# A nanobody against a SWIM-type domain-containing protein

A phenylalanine on a β-strand marks this site on a SWIM-type domain-containing protein from Eubacteriales, offering both an aromatic ring and a backbone that can hydrogen-bond. A polar loop leads into the strand, and a largely hydrophobic helical surface lies alongside.

Target sequence: MKTSKYLKIDQNLHHSKWHYVRIRKNRGPKDLYVLCTCPHSQNLFEIITCDQLTCKHEESYALGLSKDKTWLIDYVVELIDGIYNTKTLTYEMLEAK

Starting nanobody: EVQLVESGGGLVQPGGSLRLSCAASGFDIRDYFVSWVRQAPGKGLEWIGRIFGARYTDYNPSLKSLVTISRDNSKNTLYLQMNSLRAEDTATYYCAKPEGFAYSFNGLYGLAYWGQGTTVTVSS

Predicted complex (target, then binder):
């Protein structure tokens, strides 16, 4: 999985450096959530556990890492608001290193 | 197990109002985009709107002035308030959620769990 320049890592996440390295290889523990883009479907965003990462996510961009799913949901709201309401962000900007 | 149960349908006169309920079990309603969808007799599915997060709601633009979606987290229940009802609002109303957390511009995309529906009839 690729990493977006908009990647946010939860400040409460221990060992965040190791999780950052592992996620780029589509790896991570089953209790770690990743928020990502979805080049493989009509979805714009999904939140999945790292044990659900497959070859489909090779072209996905990681946007968030947390063990707290609610923390990631709040970031999705911010991203959607930036794209559609304030128009300060485009979806294409999320898919850039 | 995931279950969605709609209620509150019935016969209502034109110009009337109605509030539908969707009781959810087997998941926390705060963790998903949960949608309202309707199907008029002989018609396709029409996405009404969805709610998630603390205060995020998103509506079908053609219905935005007629409906309000809310939730009661303590009851794990979603509501659809409909006002100024017309004959064309006669439909079966469903609540639905995706398999996991996912967001699509198309509100009907990926809805995997559906309730049985509740029927609203708007007639004189």

All structures and binding effects here are computed, so experiments might tell a different story. Residues are numbered sequentially along each chain, without an antibody numbering scheme. Each candidate edits the best design so far within the nanobody's binding loops, CDR1, CDR2 and CDR3.

## CDR3 and the edge of CDR1

Q: What follows from changing Tyr109 to Gln in CDR3?

A: Predicted binding is weaker. Tyrosine rests against Gln42 and Asn43 in the target's loop, whereas the glutamine candidate cannot be placed reliably. Glutamine is polar enough for this neighborhood, but probably misses the broad surface of the ring.

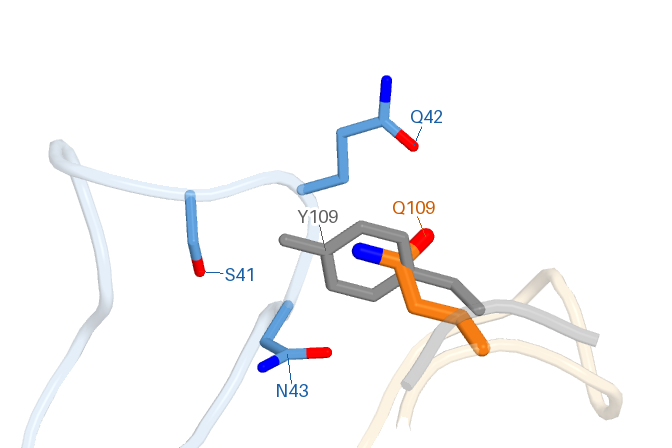
Tyr109 to Gln near target Ser41, Gln42 and Asn43, with the old side chain gray, the new one orange and target residues blue. Dashes in these pictures mark polar contacts in a single prediction; the discussion ignores those that don't recur across predictions.

Q: How does Ser104 to Lys, also in CDR3, fare?

A: The predicted effect is negative. Serine hydrogen-bonds to the backbone of target Gln42, and with lysine the binding arrangement becomes uncertain. A long, charged side chain may be hard to accommodate so near the loop.

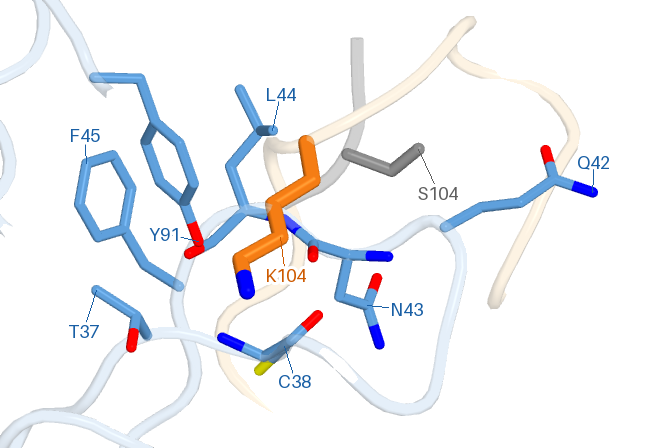
Ser104 to Lys, overlaid on the earlier design's pose, with target residues including Gln42, Asn43, Leu44 and Phe45.

Q: What does Asp31 to Glu do in CDR1?

A: Predicted binding is essentially unchanged, and aspartate stays. It grazes target Lys69, Thr70 and Ile73, while glutamate grazes Lys69 and Ile73. Lengthening the acid apparently adds no firm contact.

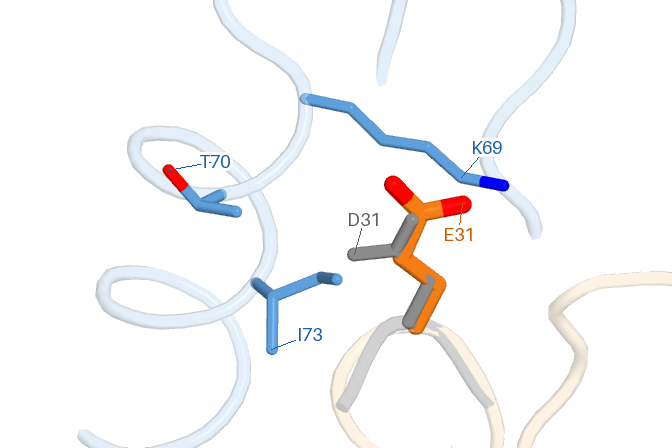
Asp31 to Glu beside target Lys69, Thr70 and Ile73.

Q: Suppose the edit is Tyr103 to Trp in CDR3. What happens?

A: The modelled interaction gets weaker, so the starting design stands. Tyr103 forms backbone hydrogen bonds with target Leu44 and Phe45, and its side chain nestles against both and Ile80. The tryptophan candidate has no dependable placement, perhaps because its larger ring fits poorly between strand and helix.

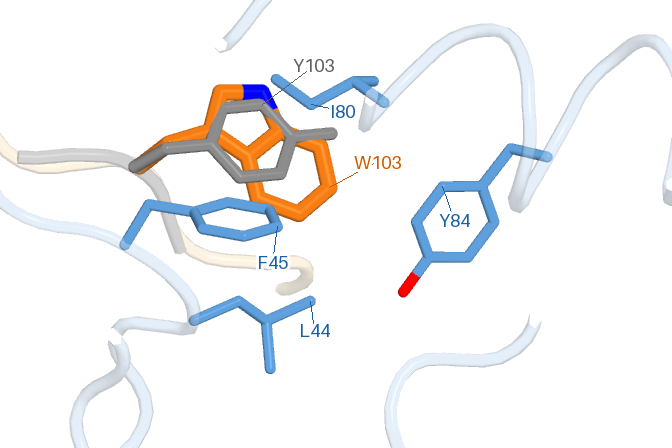
Tyr103 to Trp among target Leu44, Phe45, Ile80 and Tyr84.

## Between the target's strand and helical face

Q: What is the effect of Phe101 to Ile in CDR3?

A: Predicted binding is much stronger, and this becomes the best design so far. Both residues pair their backbone with target Ile47 and lie against Ile47 and Ile73, but isoleucine trades contact with Val76 for Lys69. Elsewhere, binder Asp31 gains a salt bridge to target Lys69, while binder Tyr56 loses its packing against target Ile80. Being β-branched, isoleucine favors an extended backbone, which may suit the strand pairing.

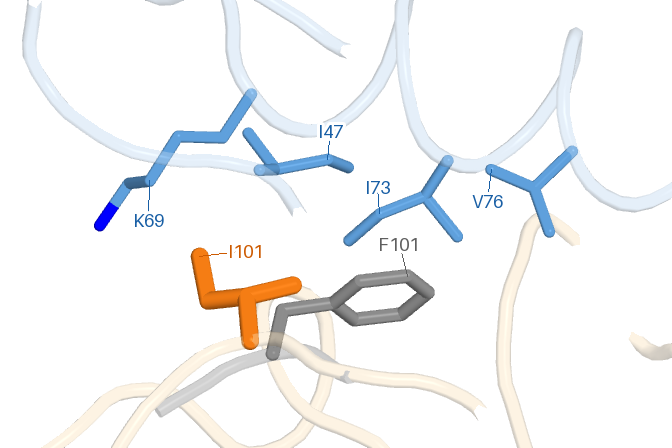
Phe101 to Ile with target Ile47, Lys69, Ile73 and Val76.

Q: Further along CDR3, what comes of Phe105 to Arg?

A: This edit is expected to enhance affinity and is carried forward. Either side chain leans on target Tyr84, and the hydrogen bond from binder Ser104 to target Gln42 disappears. The contacts alone do not explain the gain, though arginine can lie against an aromatic ring while tolerating water better than phenylalanine.

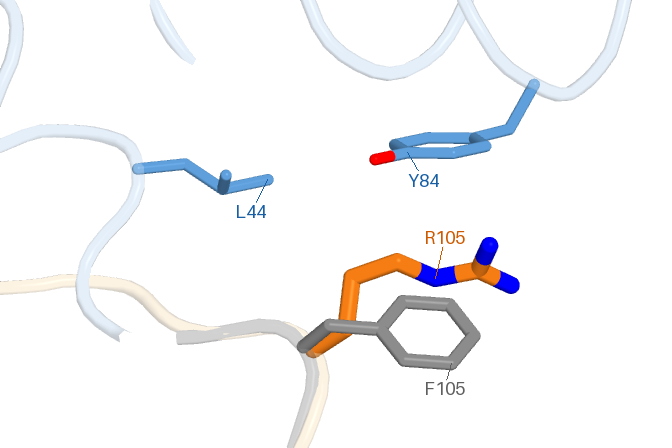
Phe105 to Arg near target Leu44 and Tyr84.

Q: How does a candidate combining Phe52 to Tyr in CDR2 with Tyr103 to Ile compare?

A: The pair is predicted to be damaging. Position 52 keeps target Val77 and Ile80 but loses Ile73. Ile103 preserves the strand pairing, while its packing shifts from target Leu44 to Val76. Binder Arg105 leaves target Tyr84 for a backbone hydrogen bond with Gln42, and binder Ala54 loses its backbone hydrogen bond to target Asp74. Neither edit can be blamed alone.

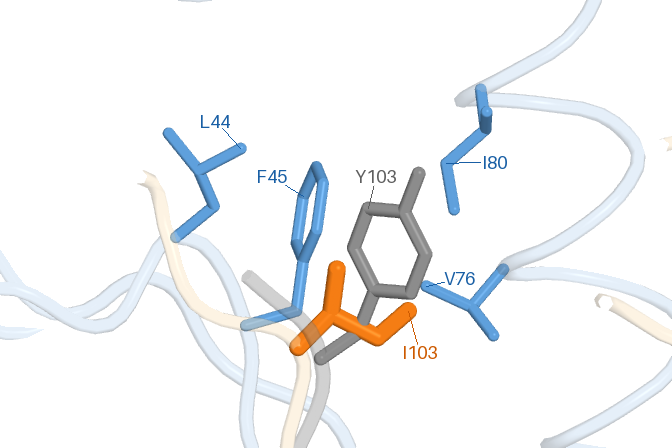
Tyr103 to Ile with target Leu44, Phe45, Val76 and Ile80.

Q: What about Tyr103 to Arg by itself?

A: Predicted binding is far weaker. Tyrosine's fit against target Leu44, Phe45 and Ile80 gives way to an uncertain complex. Burying a charge among these nonpolar side chains is probably costly.

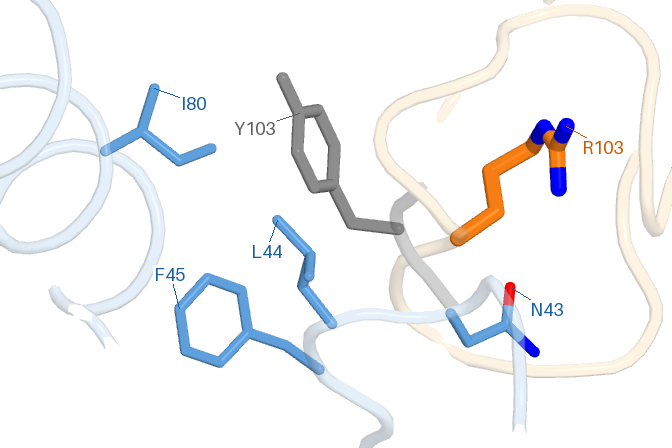
Tyr103 to Arg, overlaid on the earlier design's pose, with target Asn43, Leu44, Phe45 and Ile80.

Q: What results when Phe52 to Gln accompanies Tyr109 to His?

A: The predicted effect is strongly negative. Gln52 retains target Ile73 and Val77 but loses Ile80, which binder Phe33 picks up. His109 keeps target Gln42 and loses Asn43. Binder Arg105 again swaps target Tyr84 for the Gln42 backbone, and binder Ala54 loses its hydrogen bond. Reduced packing at either edited position could contribute.

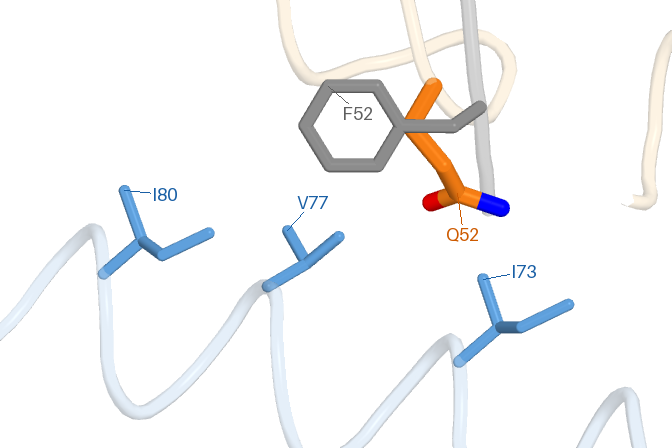
Phe52 to Gln facing target Ile73, Val77 and Ile80.

## The rim of the interface

Q: In CDR1, how does Tyr32 to Trp turn out?

A: It is expected to reduce affinity sharply. Tyrosine only brushes target Ile73, and tryptophan makes no consistent contact. So small a difference does not explain the drop, although the larger ring might disturb the nanobody's own loops.

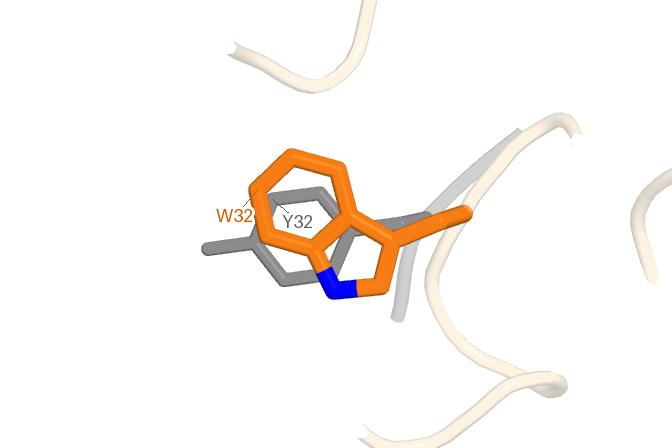
Tyr32 to Trp, with no target residue close enough to be drawn.

Q: What do Asn106 to Arg and Tyr109 to Lys do together in CDR3?

A: The modelled interaction gets much weaker. Beforehand, Asn106 skims target Gln42 and Tyr109 covers Gln42 and Asn43. Afterward, no reliable arrangement emerges. The missing ring, the added positive charge or both may be responsible.

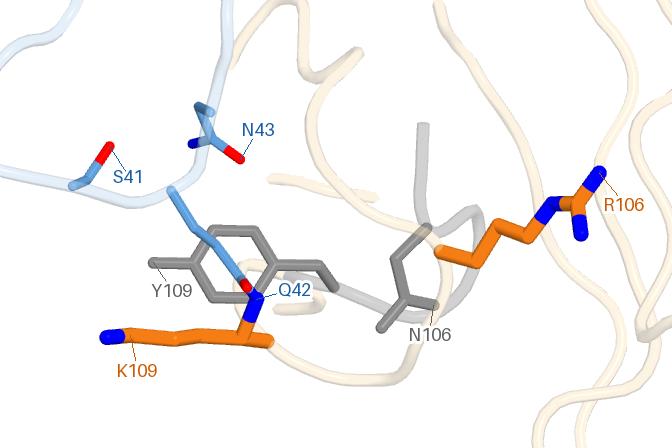
Asn106 to Arg and Tyr109 to Lys near target Ser41, Gln42 and Asn43.

Q: And Tyr103 to Trp combined with Asn106 to Tyr?

A: This is predicted to be severely damaging. The candidate cannot be positioned with confidence, leaving in doubt both the pairing with target Leu44 and Phe45 and the light touch on Gln42. Tryptophan alone is unfavorable in the starting design, so it plausibly contributes, but the share of Tyr106 is unknown.

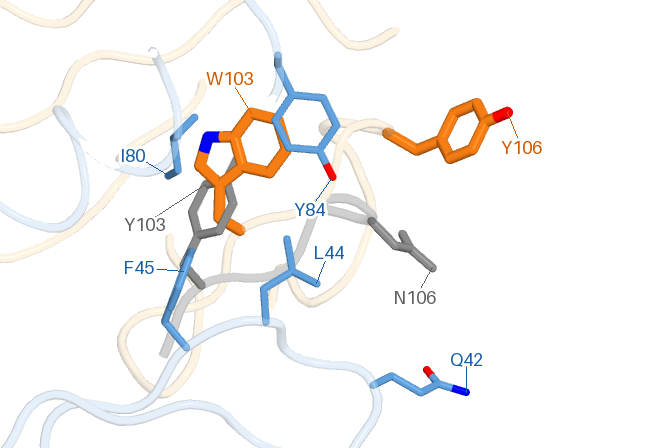
Tyr103 to Trp and Asn106 to Tyr with target Gln42, Leu44, Phe45, Ile80 and Tyr84.

## CDR1 and CDR2 along the helical face

Q: What happens with Asp31 to Tyr plus Phe52 to Ile?

A: The modelled interaction gets stronger, and both edits join Ile101 and Arg105 in the best design so far. Position 31 gives up a salt bridge to target Lys69 and a hydrogen bond to Thr70, and now lies against Ile73 as well as Lys69. Ile52 holds only Val77 of the target's Ile73, Val77 and Ile80 patch. Binder Ala54 loses its bond to target Asp74, and binder Ile101 loses its packing against target Lys69. Tyrosine may cover helical surface that the smaller Ile52 vacates, but the credit belongs to the pair.

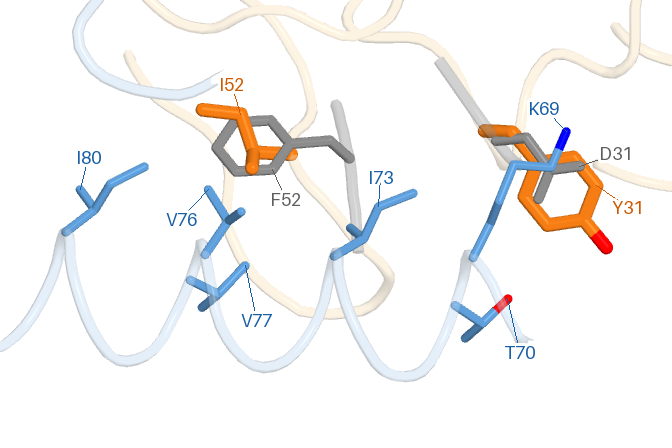
Asp31 to Tyr and Phe52 to Ile along target Lys69, Thr70, Ile73, Val76, Val77 and Ile80.

## CDR3 along the target's strand

Q: How does the design respond to Tyr103 to Asn?

A: Predicted binding is much weaker, and the complex has no trustworthy geometry. Short, polar asparagine probably cannot fill the space that tyrosine occupies between target Leu44, Phe45 and Ile80.

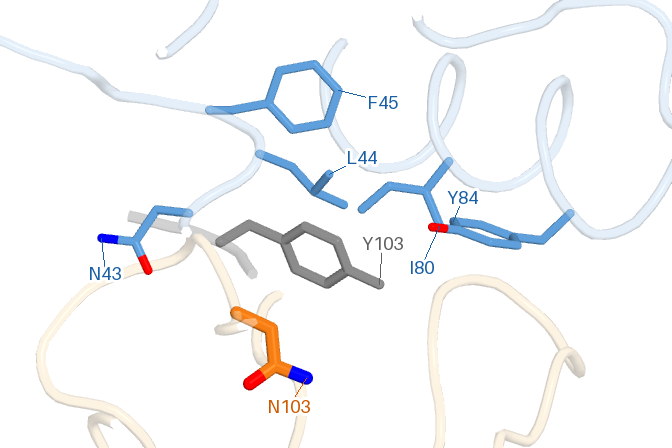
Tyr103 to Asn with target Asn43, Leu44, Phe45, Ile80 and Tyr84.

Q: What of the adjacent edits Tyr103 to Glu and Ser104 to Tyr?

A: Together they are expected to reduce affinity greatly. Tyr103 sits firmly on the target's strand and Ser104 lightly meets Gln42, Asn43 and Leu44, but their replacements cannot be located reliably. An acid in a nonpolar niche and extra bulk beside the loop are both plausible causes.

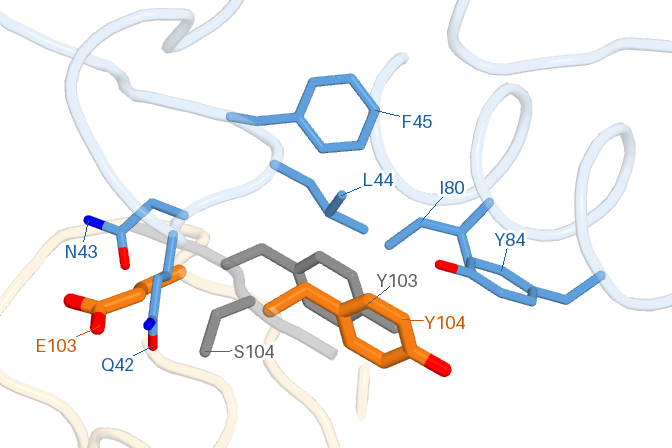
Tyr103 to Glu and Ser104 to Tyr near target Gln42, Asn43, Leu44, Phe45, Ile80 and Tyr84.

Q: What follows from Ala102 to Gly?

A: The predicted effect is large and negative. Both residues make only glancing contact with target Asn43, Phe45 and Glu46, so the contacts offer no explanation. Glycine's flexibility may loosen the binder's backbone between the strand-pairing positions 101 and 103.

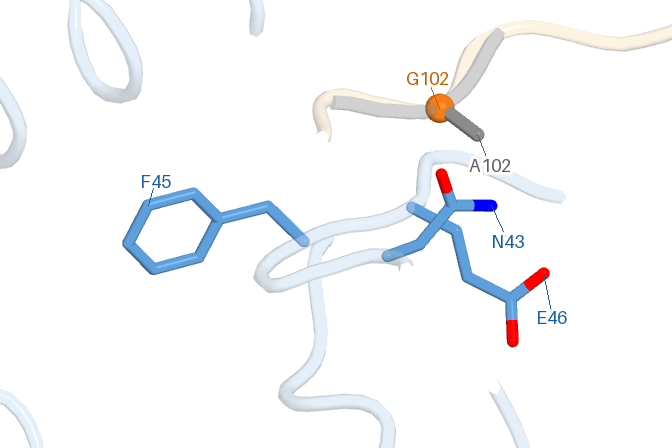
Ala102 to Gly beside target Asn43, Phe45 and Glu46.

Q: How does Ile101 to Val compare?

A: The modelled interaction gets weaker, and isoleucine stays. Valine keeps the backbone pairing and packing with target Ile47 and even adds Lys69, so the contacts do not account for the loss. Since phenylalanine also fares worse, isoleucine's intermediate size may fit best.

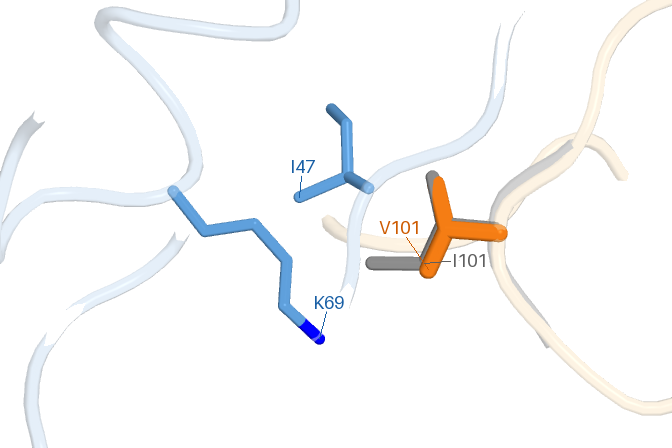
Ile101 to Val with target Ile47 and Lys69.

## The helical and loop flanks

Q: What is the outcome of Tyr31 to Ile with Tyr109 to Gly?

A: The combination is predicted to be damaging. Ile31 still meets target Lys69 and Ile73, but Gly109 scarcely reaches Gln42 and Asn43. Binder Arg105 also exchanges target Tyr84 for a backbone hydrogen bond with Gln42. Lost coverage of the loop is a likely factor, though the edits are not separated.

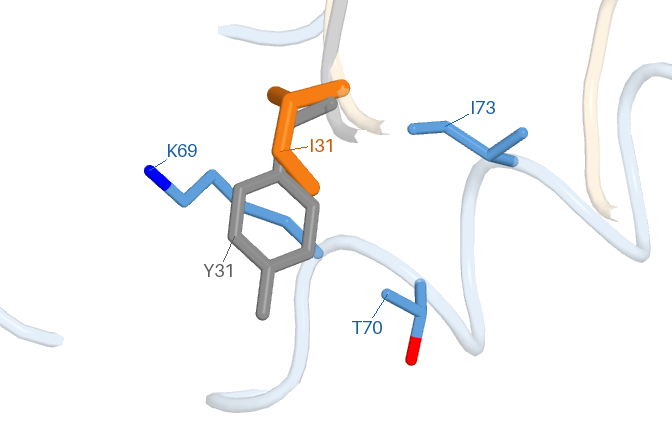
Tyr31 to Ile beside target Lys69, Thr70 and Ile73.

Q: How do Tyr31 to Thr and Tyr109 to Ala fare together?

A: Predicted binding is weaker, and neither is kept. Thr31 touches and hydrogen-bonds to target Lys69 but loses Ile73, while Ala109 retains target Gln42 without Asn43. The new hydrogen bond seems not to make up for the reduced packing.

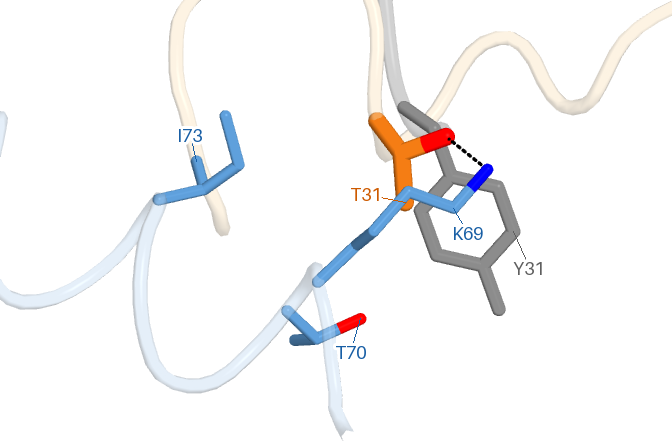
Tyr31 to Thr beside target Lys69, Thr70 and Ile73.

## The whole interface

The best design overall carries Asp31 to Tyr, Phe52 to Ile, Phe101 to Ile and Phe105 to Arg. Its predicted binding is far stronger than that of the starting nanobody, and its interface is modelled with confidence.

Final nanobody: EVQLVESGGGLVQPGGSLRLSCAASGFDIRYYFVSWVRQAPGKGLEWIGRIIGARYTDYNPSLKSLVTISRDNSKNTLYLQMNSLRAEDTATYYCAKPEGIAYSRNGLYGLAYWGQGTTVTVSS

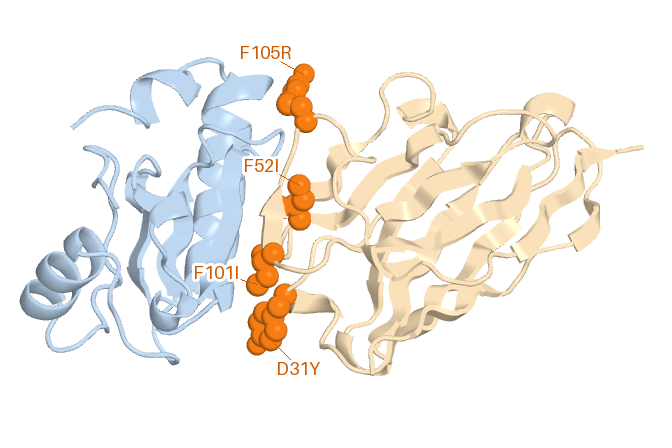
The final complex, with the target pale blue, the binder pale orange and side chains that differ from the start as orange spheres.

The predictions favor a CDR3 that pairs its backbone with target Leu44, Phe45 and Ile47 through binder positions 101 and 103. Isoleucine is preferred at 101 over phenylalanine or valine, and tyrosine at 103, where it also reaches target Ile80. Alanine suits position 102 and a small serine suits 104. Arg105 against target Tyr84 and Tyr109 across target Gln42 and Asn43 complete this loop's contacts.

On the helical face, the favored combination is binder Tyr31 against target Lys69 and Ile73 with binder Ile52 against target Val77, supported by the binder's unchanged Phe33 and Tyr56.

The predictions argue against charged, small polar or oversized residues at binder position 103, glycine at 102, lysine at 104, tryptophan at 32 and giving up tyrosine at 109. Large residues at 106 also warrant caution, although they appear only alongside other edits.